User: A tryptophan sits in a loop beside a helix on bacterial RNA 2',3'-cyclic phosphodiesterase. What does a nanobody need to bind this site?

Target: MFLALWPPPELATRLHRVATQQFADQHARCLTAAQIHLTLFYLGPSDTEQRRCAEKVATTLETPPFTLALSRLGHWPRPRVGWIAPEESPLGLITLVSRLQPGLGECGFRIDSRPWQAHLTLVRKLRRPPLSEAIEQPLLWPVSEFVLVESRTRPTGVEYRILQRWPLNDQDLRENHRLC

Starting nanobody: DVQLVESGGGLVQPGGSLRLSCAASGRSVSNLIVGWFRQAPGKAREFVVAILVADYTIDAVSLEGRFTISRDNAKNTVYLQINSLRPEDTAVYYCASVSVRLAGNKLVVSKVDYWGQGTLVTVSS

In silico complex, binder last:
Amino acid sequence: MFLALWPPPELATRLHRVATQQFADQHARCLTAAQIHLTLFYLGPSDTEQRRCAEKVATTLETPPFTLALSRLGHWPRPRVGWIAPEESPLGLITLVSRLQPGLGECGFRIDSRPWQAHLTLVRKLRRPPLSEAIEQPLLWPVSEFVLVESRTRPTGVEYRILQRWPLNDQDLRENHRLC
Amino acid sequence: DVQLVESGGGLVQPGGSLRLSCAASGRSVSNLIVGWFRQAPGKAREFVVAILVADYTIDAVSLEGRFTISRDNAKNTVYLQINSLRPEDTAVYYCASVSVRLAGNKLVVSKVDYWGQGTLVTVSS
């Protein structure tokens, strides 16, 4: 299981087109529109207790919605993936991940020691960089929710099922407690 | 559960530099938001800087960019580099694990979860 931002179908189709147009490697495997997503936190195999803990963290979290402007293209040679990312992460996304990580760490999930970086994987088994370092017109993604996703391996590839959704809320009335 | 231990404090001359270390145990620094606070003699403890996911940083505006925070996940350690030291930088420096929230267009510290013991920095000729 993992927590993610899941693109709407129209945006996912456009992202799939970016994958096919920008990554000229006949051996690379483009993700389908149904597979493209931005991972917030990988949970792995989880028991009922850990899952309920994660759901409680997600339910109590309150951060405003934000817009991603997806424009940067890249390649990570070691995992052999091609990706798209925002030029810079909006503060809402930084806040969302920064509040999820400590809460999920208290649920006993092991967290990858590598720094988290906002990206959407577009291609796998990629051997060379994309044709351009950026697309000319950013793809805008108004983000208003995050999801819990289950992955299942099928003979045809990995299939994803959304198990639960949480809205990103408007600014709330929380007290601002200054540190002395 | 989480313990934070500061080191690297001492006596330095004005204009000098110093690097403080914050060694964490009980949890990986990659899973924490780590910040530095300081308390000058007779003053309240004040926020200095914090490091978040994707190495995003929150700085106190009054510090004029003289303080740089970094993280070494392999050593489970956060560093505070202090440059162009001034006598008013004399304080006990505390490492802390913090929670943040979005206040308007700014990320702010909302809570301190764990404190270190502090390390004294004295800036004097």

Expert: All structures and binding outcomes here come from computation, not measurement. Numbering runs sequentially along each chain rather than by an antibody scheme.

Initially, the binder's Val53 and Tyr56 in CDR2 and Leu102 and Leu107 in CDR3 cover a largely nonpolar target patch of Pro64, Leu91, Ile94, Thr95 and Val97, near that tryptophan, Trp116. In CDR1, Ile33 rests on target Ser98, and Arg27 forms a salt bridge with target Glu106.

User: What does S30K+Y56F+L102I+L107I do?

Expert: It is predicted to be severely damaging, with no reliable bound structure. The binder's Tyr56 loses its hydroxyl, both leucines on target Leu91 change their branching, and Ser30, at the fringe, becomes long and charged. Shape may matter on this patch, but the four effects cannot be separated.

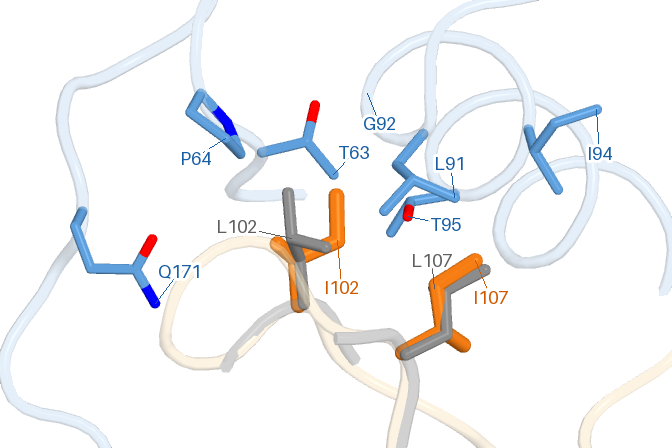
L102I+L107I is overlaid on the earlier pose, with old side chains gray, new ones orange, and target residues including Pro64, Leu91 and Ile94 blue. Dashes in these pictures mark polar contacts in a single prediction; a bond that most other predictions lack is treated as absent in the text.

User: And L102R+N105I?

Expert: This mutant is also predicted to be very damaging and has no dependable pose. Binder Leu102 lies against target Pro64 and Leu91, while binder Asn105 only grazes that leucine. Arginine plausibly suits this nonpolar spot poorly, though the isoleucine may contribute.

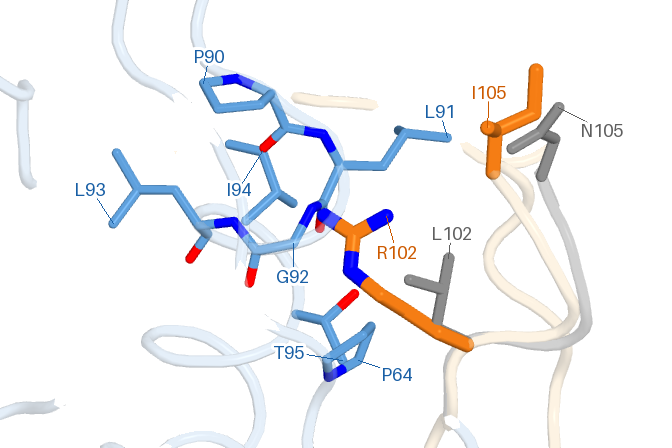
L102R+N105I is overlaid near target Pro64, Leu91 and Ile94.

User: How about I33D+A54F+V109G+V112A?

Expert: The combination is predicted to be highly damaging, leaving the binder's placement uncertain. A charge replaces the isoleucine on target Ser98, and a large ring replaces the alanine near target Ile94 and Trp116. Neither binder valine has a lasting target contact, but shrinking them could loosen CDR3.

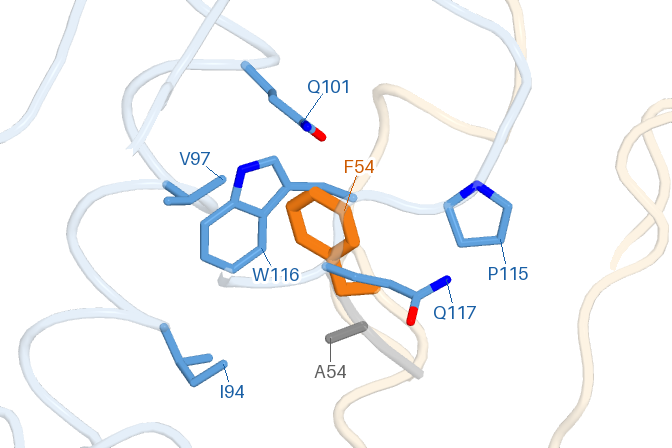
A54F is overlaid beside target Ile94, Val97 and Trp116.

User: What happens with Y56E+R101G+A103D+V112L?

Expert: It is predicted to be strongly damaging, with no convincing model of the complex. Binder Tyr56 covers target Leu91 and Ile94, a job glutamate probably does badly. The mutant also removes an arginine near target Glu175 and adds a second acid, so the cause may be shared.

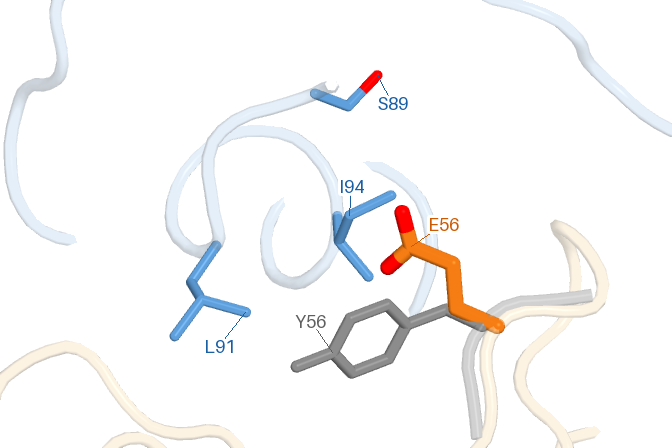
Y56E is overlaid next to target Ser89, Leu91 and Ile94.

User: What about A54D?

Expert: Even alone, this mutation is predicted to be severely damaging, with no trustworthy pose. Binder Ala54 only brushes target Ile94 and Trp116. A carboxylate there would likely shed water without finding a compensating partner. The starting design remains the current lead.

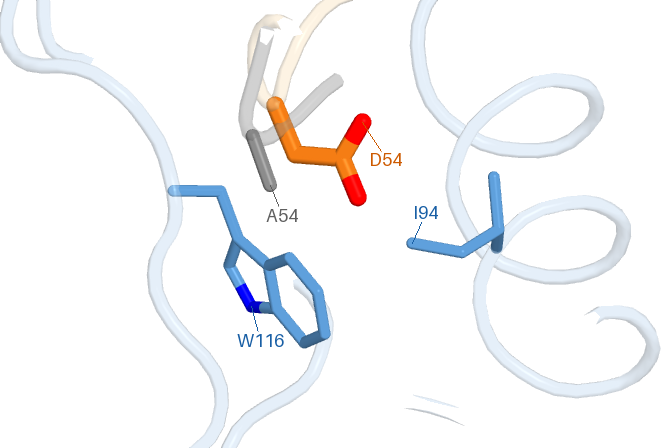
A54D is overlaid by target Ile94 and Trp116.

User: How does S28T+I33L+A54L+G104S fare?

Expert: It is predicted to be advantageous and becomes the current lead. Binder Leu54 now sits against target Trp116, which alanine hardly reaches, and binder Leu33 touches target Pro102 as well as Ser98. Binder Arg27 gains packing against target Glu106, while binder Leu102 loses a backbone hydrogen bond to target Gln171.

Thr28 and Ser104 of the binder make no consistent contact. Better nonpolar coverage by the new leucines is therefore a reasonable explanation, though no mutation is isolated.

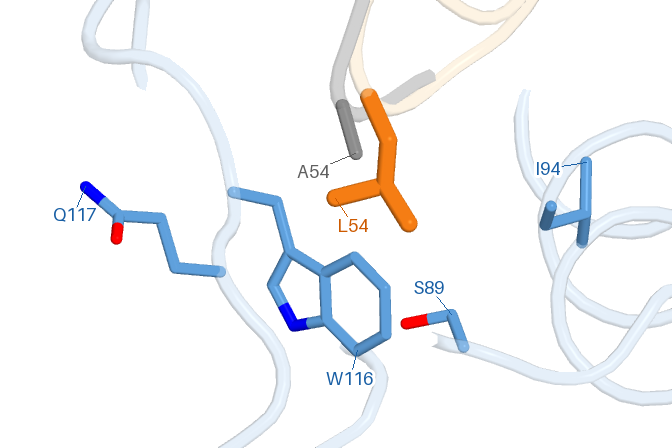
A54L is shown with target Ile94, Trp116 and Gln117.

User: What does V34L do on that background?

Expert: It is predicted to be tolerated, leaving things essentially unchanged, and is not kept. Neither side chain engages the target. Nearby, binder Asn31 gains a hydrogen bond to the backbone of target Ile111, and binder Arg27 loses its packing against target Glu106, changes that may offset each other.

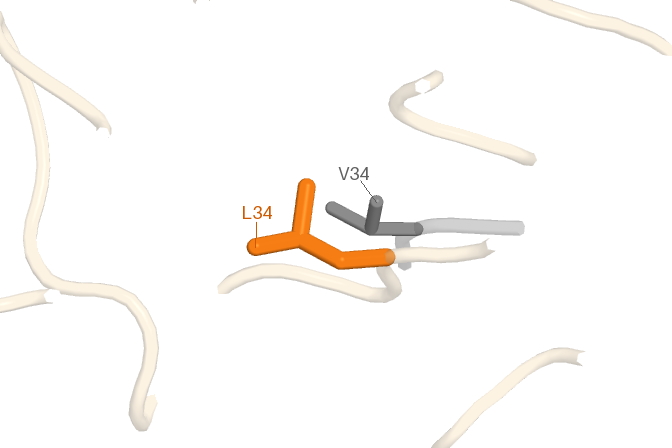
V34L is shown with no target residue close enough to draw.

User: And L33I+L54F+A103S+L107Q?

Expert: This set is predicted to be very damaging, with no settled binding mode. It alters three leucines that touch the target: one at its Ser98 and Pro102, one at its Trp116, and one at its Ile94 and Thr95. Phenylalanine may be too bulky, or glutamine too polar.

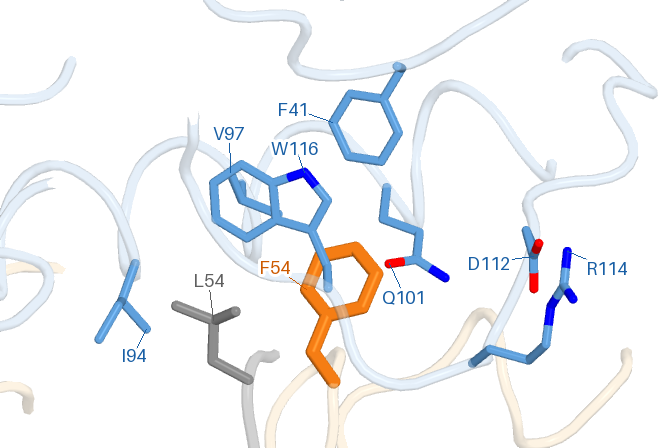
L54F appears among target Ile94, Val97, Gln101 and Trp116.

User: What comes of L52Q+A103Y+K106L+L107Y?

Expert: The mutant is predicted to be highly damaging and cannot be placed reliably. Of the four binder residues replaced, only Leu107 rests firmly on the target, at Ile94 and Thr95. Tyrosine could crowd that helix, although the peripheral mutations might also reshape the binder's loops.

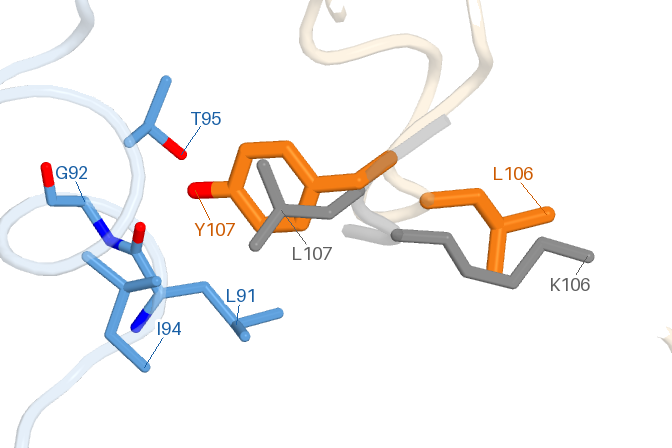
K106L+L107Y is overlaid against target Leu91, Ile94 and Thr95.

User: How about V100R+R101I?

Expert: The pair is predicted to be severely damaging, without a credible pose. In the current lead, binder Val100 hydrogen-bonds through its backbone to target Arg99, and binder Arg101 skims target Glu175. Shifting the positive charge by one position may set up repulsion with target Arg99.

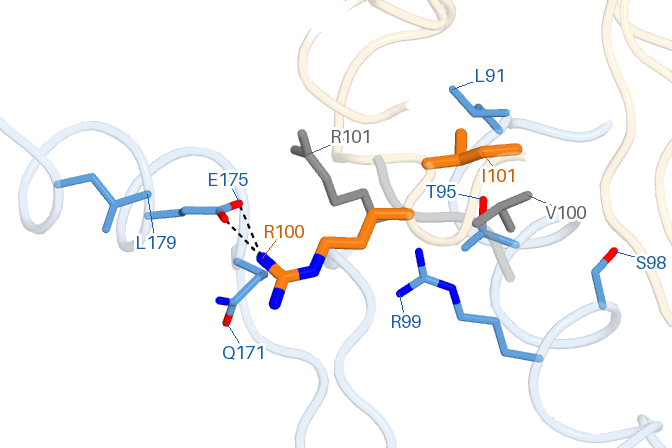
V100R+R101I is shown with target Ser98, Arg99 and Glu175.

User: What about L54M+Y56D?

Expert: This too is predicted to be strongly damaging, and the complex becomes uncertain. Aspartate replaces the ring covering target Leu91 and Ile94, echoing the earlier mutant containing Y56E. Methionine may also fit target Trp116 less snugly than leucine.

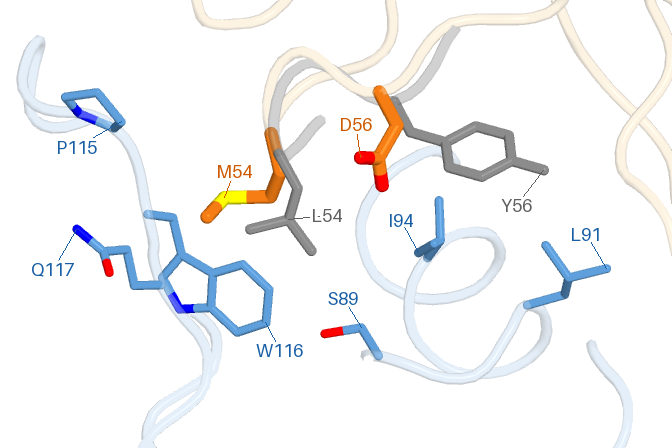
L54M+Y56D is overlaid near target Leu91, Ile94 and Trp116.

User: And L52R+L54M+S104D+S110T?

Expert: Together they are predicted to be very damaging, with no well-defined placement. Binder Leu52 lightly touches target Ile94 and Ser98, so arginine could force bulk and charge against the helix. The leucine on target Trp116 is again replaced alongside other changes, leaving methionine's role unresolved.

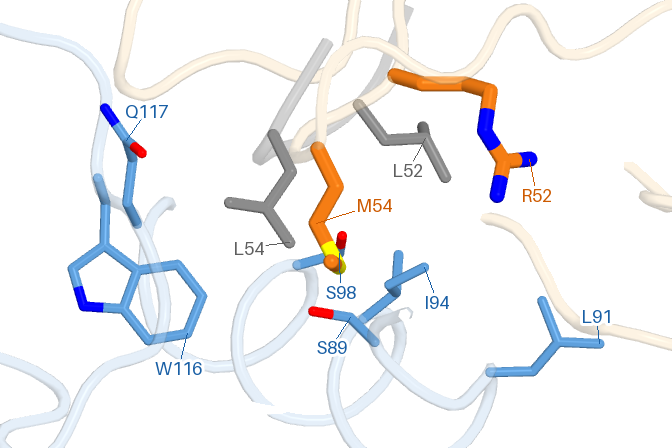
L52R+L54M is overlaid beside target Ile94, Ser98 and Trp116.

User: What does V53S do?

Expert: This mutation is predicted to be advantageous and joins the current lead. Binder Val53 nestles against target Ile94, Val97, Ser98 and Gln101. Serine gives up the Ile94 contact but still packs against Val97 and Ser98. It also hydrogen-bonds to the target's Val97 backbone and to Gln101, while its own backbone bonds to Ser98.

Binder Leu54 now reaches target Val97 too. A small hydroxyl side chain seems to satisfy polar groups on the helix while letting CDR2 settle closer.

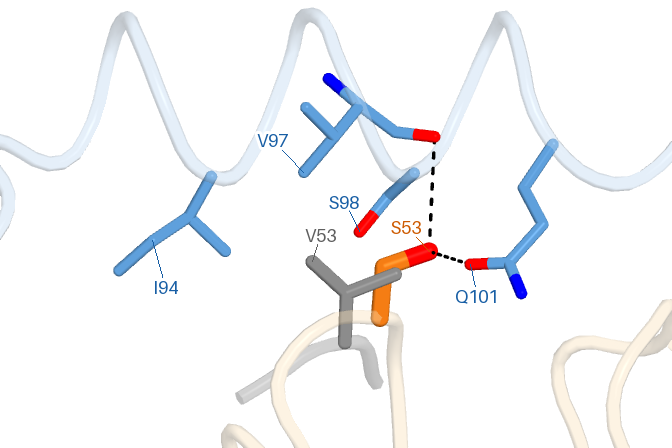
V53S is shown with target Ile94, Val97, Ser98 and Gln101.

User: How does L107F compare?

Expert: It is predicted to be damaging. The ring keeps leucine's contacts with target Ile94 and Thr95 and adds Leu91, but binder Leu102 loses target Pro64. The larger residue may gain its contact by displacing a neighbor.

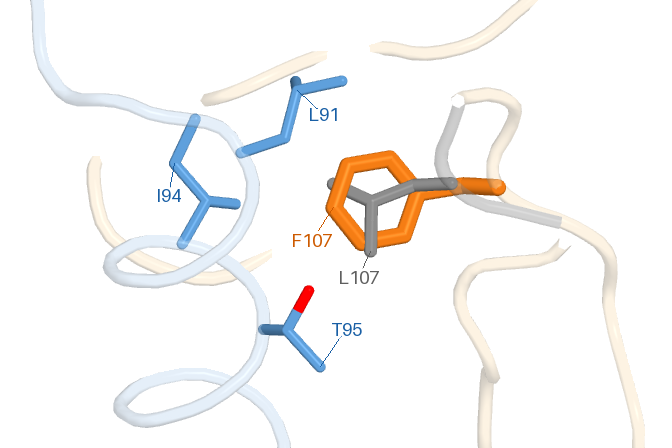
L107F appears against target Leu91, Ile94 and Thr95.

User: And L102E?

Expert: Glutamate here is predicted to be damaging. Binder Leu102 spans target Pro64, Leu91 and Thr95, whereas glutamate retains only Leu91. Binder Leu107 picks up target Leu91 as well, apparently too little to replace the lost nonpolar coverage.

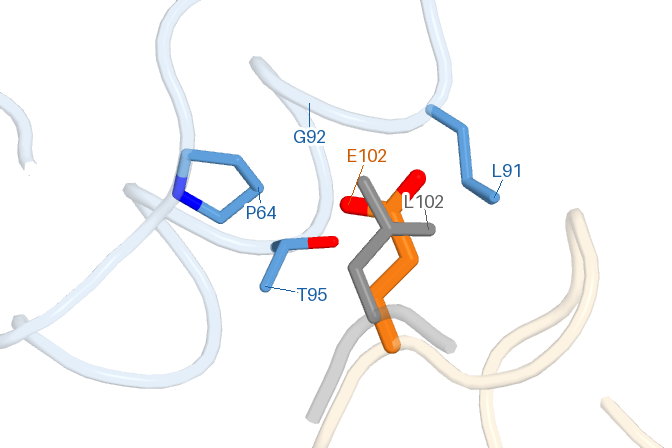
L102E is shown near target Pro64, Leu91 and Thr95.

User: What about S53T?

Expert: Though conservative, it is predicted to be damaging, so serine stays. Threonine preserves the packing and the bonds to target Ser98 and Gln101, but loses the hydrogen bond to the target's Val97 backbone. Its extra methyl probably keeps the hydroxyl from lining up.

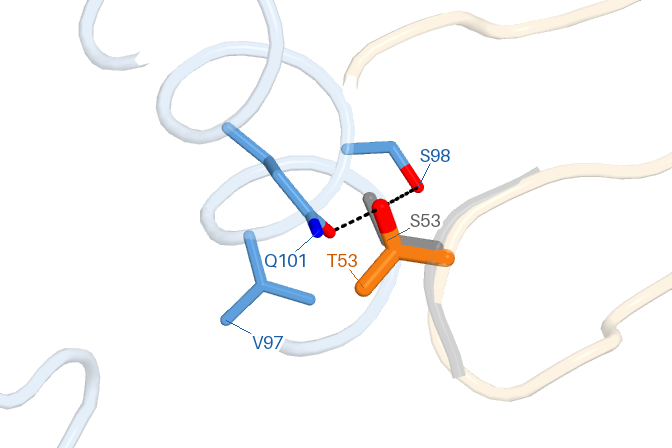
S53T is shown beside target Val97, Ser98 and Gln101.

User: What happens with V29A+V34L?

Expert: The pair is predicted to be advantageous and is carried into the current lead. Neither position holds a target contact before or after, so the effect looks indirect. Binder Thr28 takes over from Arg27 in packing against target Glu106. Binder Asn31 gains hydrogen bonds with target Gln101, while binder Ser30 loses its backbone bond to that residue.

CDR1 appears to resettle. V34L alone is predicted to be neutral in an earlier lead, but V29A never appears alone, so the benefit may need both.

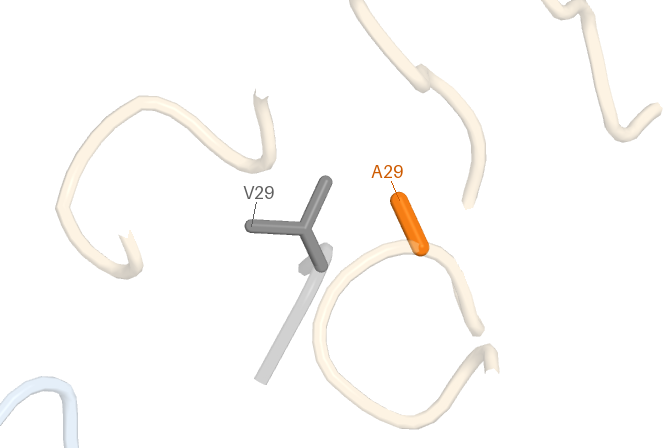
V29A is shown with the old binder laid onto the new pose and no target residue close enough to draw.

User: How does L52S+V100A fare?

Expert: This mutant is predicted to be severely damaging, with no reliable placement on the target, so the current lead stands. Binder Leu52 only grazes target Ser98, and binder Val100 lightly touches target Ser98 and Arg99. Such faint contacts do not explain so large a loss. Both side chains shrink, which may remove support for CDR2 and CDR3, but their effects cannot be separated.

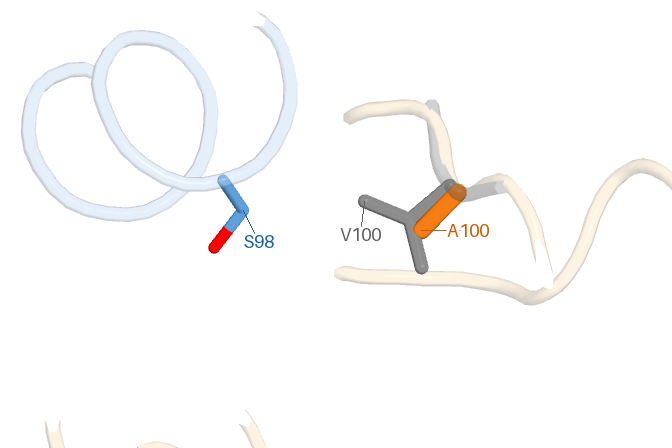
V100A is overlaid on the earlier pose near target Ser98.

User: Which design is best overall?

Expert: The design carrying S28T+V29A+I33L+V34L+V53S+A54L+G104S is predicted to be far better than the start, with a confidently modelled interface.

Its sequence is: DVQLVESGGGLVQPGGSLRLSCAASGRTASNLLLGWFRQAPGKAREFVVAILSLDYTIDAVSLEGRFTISRDNAKNTVYLQINSLRPEDTAVYYCASVSVRLASNKLVVSKVDYWGQGTLVTVSS

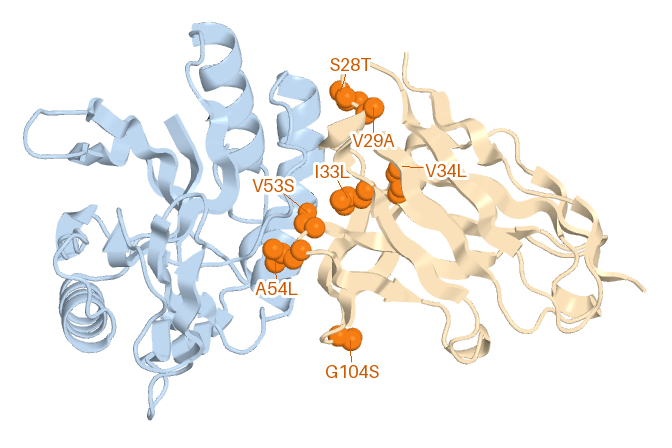
The whole final complex shows the target in pale blue, the binder in pale orange, and side chains that differ from the start as orange spheres.

User: What does this target want from a binder?

Expert: The predictions favor nonpolar coverage of the helix around one small polar residue. Binder Ser53 supplies the hydrogen bonds to target Val97, Ser98 and Gln101, outperforming both valine and threonine. Beside it, binder Leu54 fills the space by target Leu93, Ile94, Val97 and Trp116. The binder's Tyr56, Leu102 and Leu107 cover the target patch of Pro64, Leu91, Ile94 and Thr95.

In CDR1, the favored arrangement puts Leu33 on target Ser98 and Pro102, Thr28 on target Gly105 and Glu106, and Asn31 in hydrogen bonds with target Gln101 and Phe109.

The predictions disfavor acids at binder positions 54 and 102, branching at 53 and an aromatic ring at 107. Acids at 56, phenylalanine or methionine at 54, and replacements of binder Leu52 or Val100 also look unfavorable, though that evidence comes only from combined mutations.